# Shaping a minibinder around a methionine on phosphodiesterase subunit delta

A methionine on a target helix lies among five side chains of the starting binder, its flexible, nonpolar chain well suited to nestling against aromatic rings. The target is the probable cGMP 3',5'-cyclic phosphodiesterase subunit delta of Drosophila willistoni, and its partner is a 77-residue minibinder. All structures and outcomes here are computed predictions, untested by experiment.

Target sequence: MGSDDLSAGDKIQKGFQINNMILRDADSGKIIWQENKDFSAPDVEHEARVPIKILDMRAVSREINFSTIESMENFRLDQKVLFKGRIMEEWFFEMGFVGANTTNTWQSTIEAAPESQMMPAKVLNGNVTIQTSFYDNETLITKSVVRLYYI

Starting binder: SKEEAYEKLRKFAIKYIEKFSKLMGEEEGKRFLKKFKKRFEKTFENGETLRALLEAEDYEEEEKRIFQKIVIDIIEQ

In silico complex, binder last:
Amino acid sequence: MGSDDLSAGDKIQKGFQINNMILRDADSGKIIWQENKDFSAPDVEHEARVPIKILDMRAVSREINFSTIESMENFRLDQKVLFKGRIMEEWFFEMGFVGANTTNTWQSTIEAAPESQMMPAKVLNGNVTIQTSFYDNETLITKSVVRLYYI
Amino acid sequence: SKEEAYEKLRKFAIKYIEKFSKLMGEEEGKRFLKKFKKRFEKTFENGETLRALLEAEDYEEEEKRIFQKIVIDIIEQ
Repeated sequence: MGSDDLSAGDKIQKGFQINNMILRDADSGKIIWQENKDFSAPDVEHEARVPIKILDMRAVSREINFSTIESMENFRLDQKVLFKGRIMEEWFFEMGFVGANTTNTWQSTIEAAPESQMMPAKVLNGNVTIQTSFYDNETLITKSVVRLYYI
Repeated sequence: SKEEAYEKLRKFAIKYIEKFSKLMGEEEGKRFLKKFKKRFEKTFENGETLRALLEAEDYEEEEKRIFQKIVIDIIEQ
């Protein structure tokens, strides 16, 4: 790869990181889980151990704190929730413009999927992965995978 | 009526279990659905489970618990 030939996505990725992630009960506002970890890092299967009570919540408020060196015109996520490799849900989130050399907090609300609420935690534990594709418009920045455990 | 309660529970269970069976793949999903139908009928065979459900403090929570137990029993088989 030549020095001048880094893709637009590769340039953004090099300056992009998630600093922490917080999940809250969307109804009460109480924090149910948080980690100071870059869940956007590729080439590793991240693990997240979330409280089992999340499976009974109507909705979860997700807060992502991230930093970027490059500006982005339309920062967005495409997330696939998989059970044993098959898609259970697909979610789309758009933040829009992100300025260069900034640290930002992005809140999104995630409503419970009907299938998830009826499936026992014992069945889901270790069998659910979330594949996230990070984009600026149609430019892929990075792709990450998180495996969920319910405790 | 007891018959109406049973059919409501059956419709509820079928709605969600068909979606779960699709997540298992075609062949495993078909076997799972067949086992679920048999286990569901056995669970309600003598009326005691249905009576306990109708007397539960939280009907929807008890419905969910019964459904999840059947699923777990099949998977651990």

That methionine is M118, and the binder approaches it with helices 1 and 4. Nearby, the target offers nonpolar surface at F83, M88, M119, P120 and V123, and charges at D56, R86, E115 and K122. Each trial edits the current lead, the best binder so far.

## Contacts from R86 to P120

Trial 1 combines M24→E on helix 1, where methionine grazes target R86, with Q68→Y on helix 4, where glutamine rests against target M118 and P120. The pair comes out far behind in the prediction. The binder has no reliable placement, so neither the added charge nor the larger ring can be singled out.

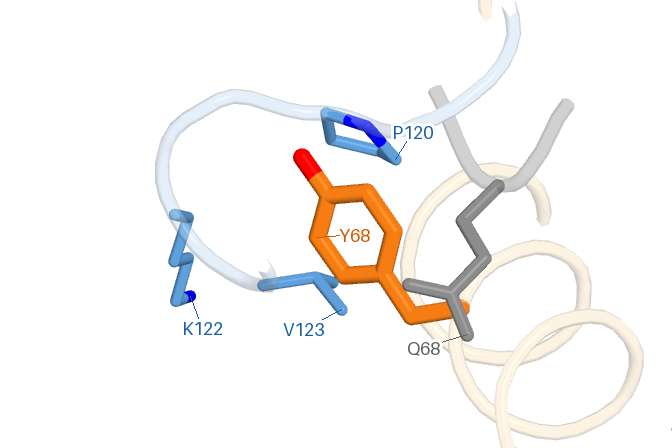
Q68→Y near target P120, K122 and V123, with the old binder overlaid on the new pose; the old side chain is gray, the new one orange and target residues blue. Here and below, any dashes link polar atoms that lie close in one sampled model; a bond that most other predictions lack is treated as absent in the text.

Trial 2 shrinks two rings: F20→V on helix 1, which touches target F83, M119 and V123, and F67→L on helix 4, which touches target M118. This is expected to hurt badly. The pose becomes uncertain, perhaps because the smaller side chains leave nonpolar surface uncovered.

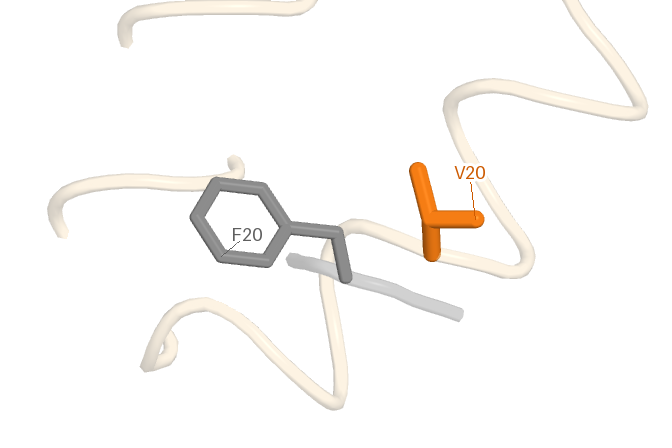
F20→V, with the old binder overlaid on the new pose and no target residue near enough to draw.

In trial 3, M24→L and G25→P alter the end of helix 1 and the following loop, where both residues brush target R86. The prediction puts this variant far behind, without a dependable pose. Proline may forbid a turn that glycine allows, though its effect is not isolated.

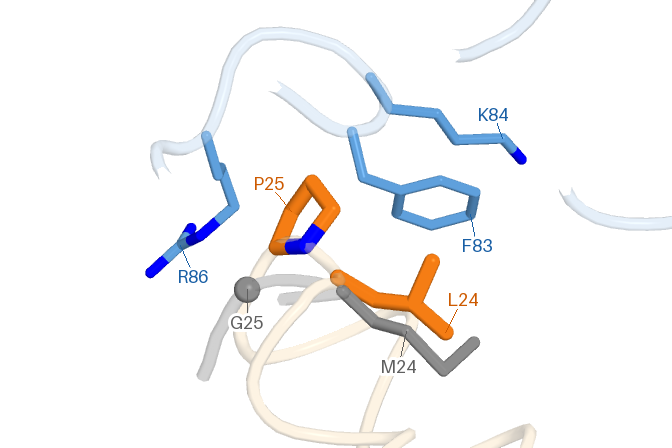
M24→L and G25→P beside target F83, K84 and R86.

Trial 4 makes K64→W and Q68→M on helix 4. The lysine forms a salt bridge with target D56, hydrogen-bonds to the Q117 backbone and touches M118; the glutamine meets M118 and P120. These edits are expected to hurt greatly. No trustworthy pose emerges, and tryptophan's inability to replace the charge pair is one plausible cause.

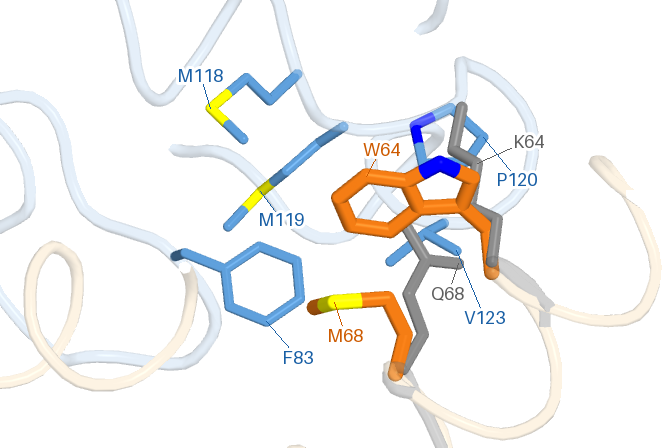
K64→W and Q68→M with target F83, M118, M119, P120 and V123, the old binder overlaid on the new pose.

Trial 5 pairs K19→E on helix 1, beside target E115, with I75→W on helix 4, against target V123. It comes out far behind in the prediction. Repulsion between the glutamates could contribute, but the placement is too doubtful to tell.

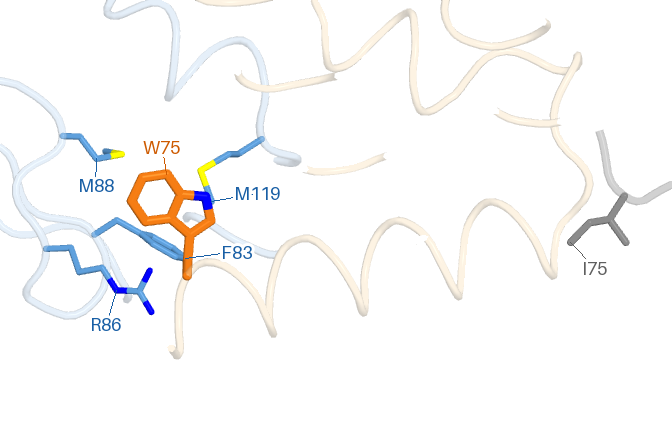
I75→W with target F83, R86, M88 and M119, the old binder overlaid on the new pose.

Trial 6 introduces L23→D and M24→T on helix 1. The leucine lies against target F83, R86, M88 and M119, while the methionine skims R86. The change is expected to hurt, and the starting design remains the current lead. The pose is unresolved, but burying aspartate on a largely nonpolar patch would probably be costly, even near an arginine.

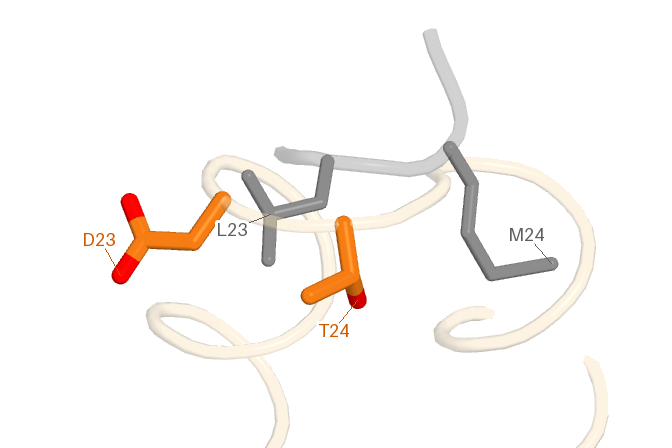
L23→D and M24→T, with the old binder overlaid on the new pose and no target residue within drawing range.

## Helix 1 opposite E115

Trial 7 makes K15→R, at a position with no steady target contact, and Y16→T, where the ring leans on target M118. The variant comes out far ahead in the prediction and becomes the current lead. Binder R15 forms a salt bridge with target E115, and T16 touches E115 and M118. Binder F12 also reaches target P114 and E115, while F20 exchanges V123 for M88. A smaller residue at 16 may let helix 1 settle closer, although the arginine could share the credit.

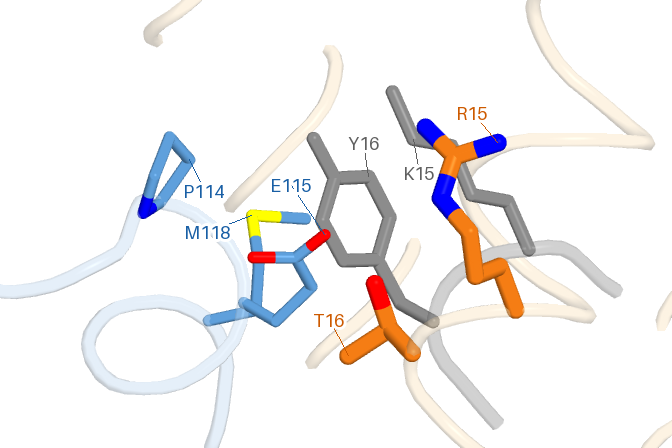
K15→R and Y16→T facing target P114, E115 and M118.

Trial 8 applies T16→Y, where threonine meets target E115 and M118, and K22→Y, where lysine only grazes target R86. The pair is expected to hurt considerably and is dropped. Binder Y16 touches target P114, E115 and M118, but F12 loses P114 and E115, and R15 loses its salt bridge. Binder Y22 merely brushes target R86 and I87. Despite some contacts gained elsewhere, the pattern suggests that a ring at 16 crowds out its neighbors.

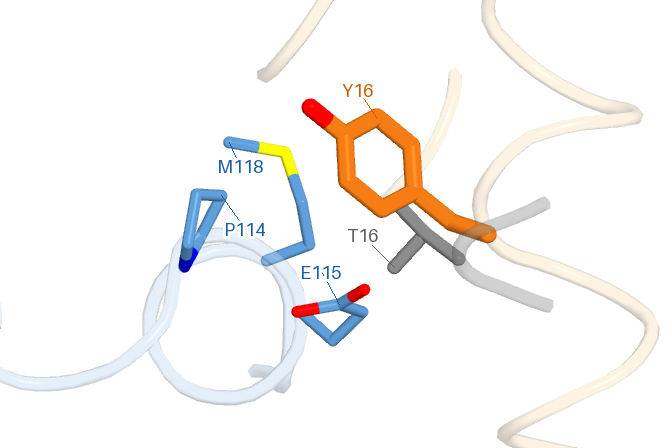
T16→Y beside target P114, E115 and M118.

## Helix 4 along M118, P120 and V123

Trial 9 joins M24→L with I75→W. In the current lead, the methionine scarcely reaches target R86, and the isoleucine only skims target K122 and V123. This combination comes out ahead in the prediction and is carried forward. Binder W75 lies against target K84 and V123, whereas L24 just brushes F83 and R86, so the broad ring plausibly supplies the gain. Both edits appeared earlier in pairs that fell far behind: a pair's result need not describe each member.

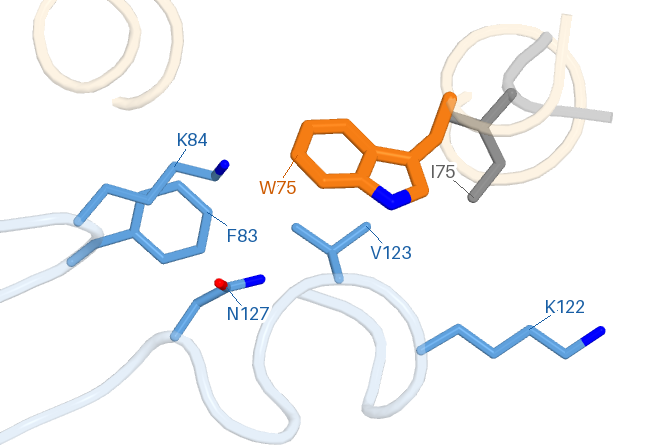
I75→W among target F83, K84, K122, V123 and N127.

Trial 10 makes K42→E on helix 2, which has no steady target contact, and E63→F on helix 4, where glutamate grazes target M118. The edits are expected to help slightly, giving a new current lead. Binder F63 rests on M118 and W75 adds target F83, while E42 still makes no steady contact. An aromatic ring probably suits the methionine better than a carboxylate does, though an indirect effect of E42 remains possible.

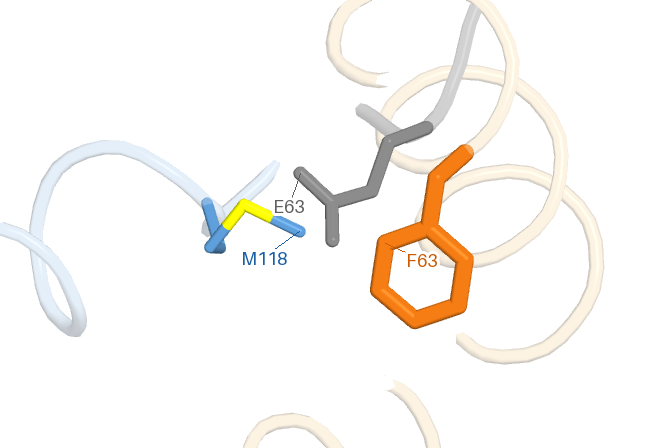
E63→F next to target M118.

Trial 11 tries F63→M, replacing that ring on target M118, and I72→W, where isoleucine touches target P120 and K122. The prediction places it behind the current lead. Binder M63 has no steady contact, W72 shifts to target K122 and V123, and binder E76 loses its salt bridge to K122. Less cover on M118, crowding near K122 or both could be responsible.

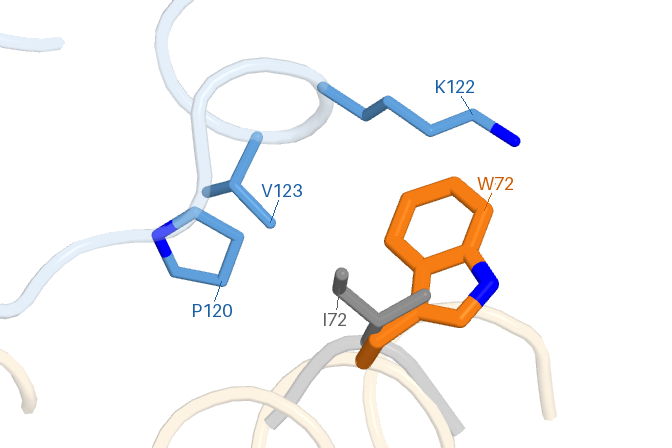
I72→W near target P120, K122 and V123.

## Both helices across the site

Trial 12 combines R15→K with Q68→V. By now the arginine only brushes target E115, while the glutamine hydrogen-bonds to the target M118 backbone and touches P120. The prediction is about level, so the current lead stays. Binder K15 forms a salt bridge with E115 as K19 loses its own, and V68 keeps P120 without the hydrogen bond. One lysine seems to substitute for another, and that hydrogen bond may be dispensable.

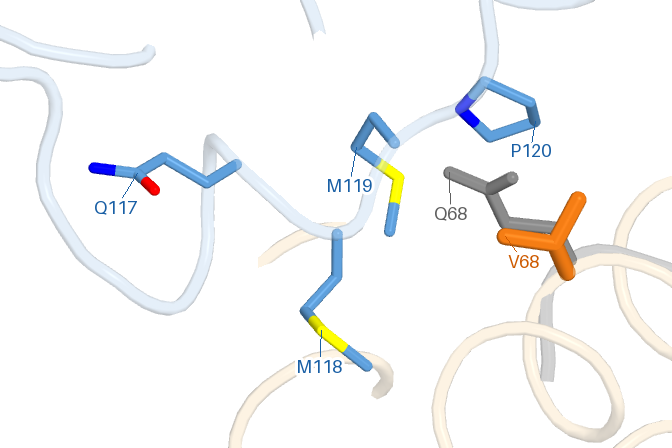
Q68→V alongside target Q117, M118, M119 and P120.

Trial 13 makes F12→W, where phenylalanine touches target P114, E115 and M118, and K19→H, where lysine pairs with E115. It comes out slightly behind in the prediction and is set aside. Binder W12 keeps P114 and E115 but misses M118, and H19 only grazes target M88. Either the lost methionine contact or the lost salt bridge might explain the small cost.

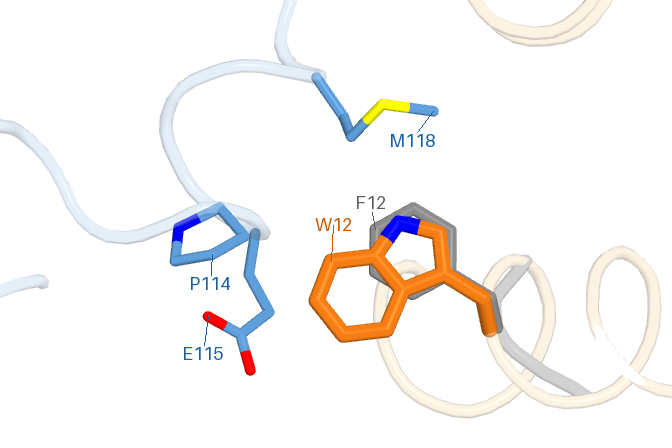
F12→W with target P114, E115 and M118.

In trial 14, I72→E changes a contact with target P120 and K122, and W75→F changes the ring spanning target F83, K84 and V123. Together they are expected to hurt, and neither is kept. Binder E72 retains both neighbors, but F75 reaches only V123, and binder K19 loses its salt bridge. Reduced ring coverage is a likely reason, though a charge against proline may also be unfavorable.

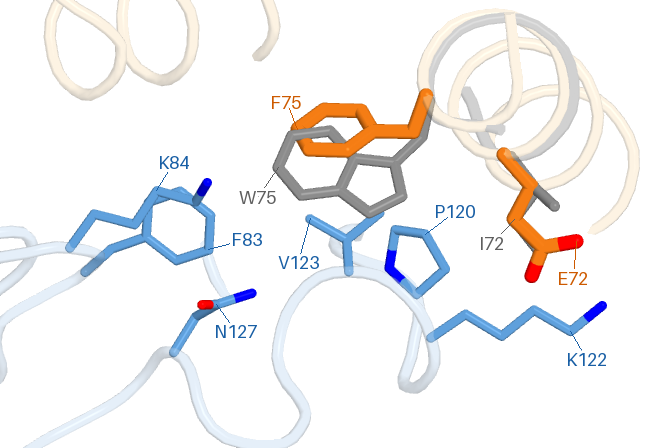
I72→E and W75→F with target F83, K84, P120, K122, V123 and N127.

Trial 15 makes E7→A, at a helix 1 position without steady target contact, and T16→V, against target E115 and M118. Little change is predicted, and the current lead stands. Binder V16 keeps both contacts, although F12 loses target P114 and K19 loses E115. Valine resembles threonine in shape, suggesting that size matters more here than the hydroxyl.

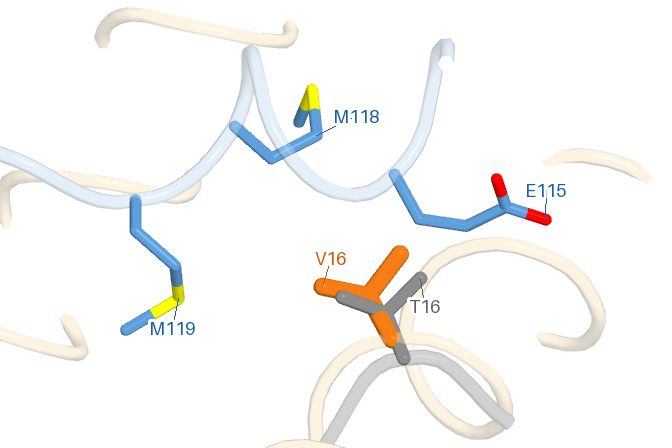
T16→V beside target E115, M118 and M119.

## The whole interface

The best design is the one from trial 10, far ahead of the start in the prediction and with a confidently modelled interface. It carries K15→R, Y16→T, M24→L, K42→E, E63→F and I75→W.

Final binder: SKEEAYEKLRKFAIRTIEKFSKLLGEEEGKRFLKKFKKRFEETFENGETLRALLEAEDYEEEFKRIFQKIVIDIWEQ

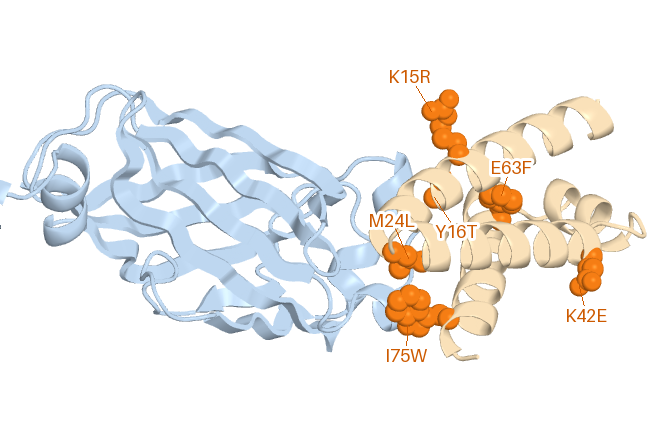
The final complex, with the target pale blue, the binder pale orange and side chains that differ from the start as orange spheres.

The predictions favor surrounding target M118 with phenylalanines at binder positions 12, 63 and 67, plus a compact threonine or valine at 16. They favor substantial nonpolar side chains on the patch around target F83 and V123, supplied by binder F20, L23 and W75, with aliphatic V71 and I72 over target P120. Complementary charges complete the modelled site: binder K64 meets target D56, binder E76 meets target K122, and a positive residue at 15 or 19 faces target E115.

Because the edits come in pairs, the cautions are provisional. The predictions disfavor variants with acids at binder positions 19, 23 or 72, large rings at 16, 64, 68 or 72, smaller side chains at 20, 67 or 75, or proline in the loop at 25.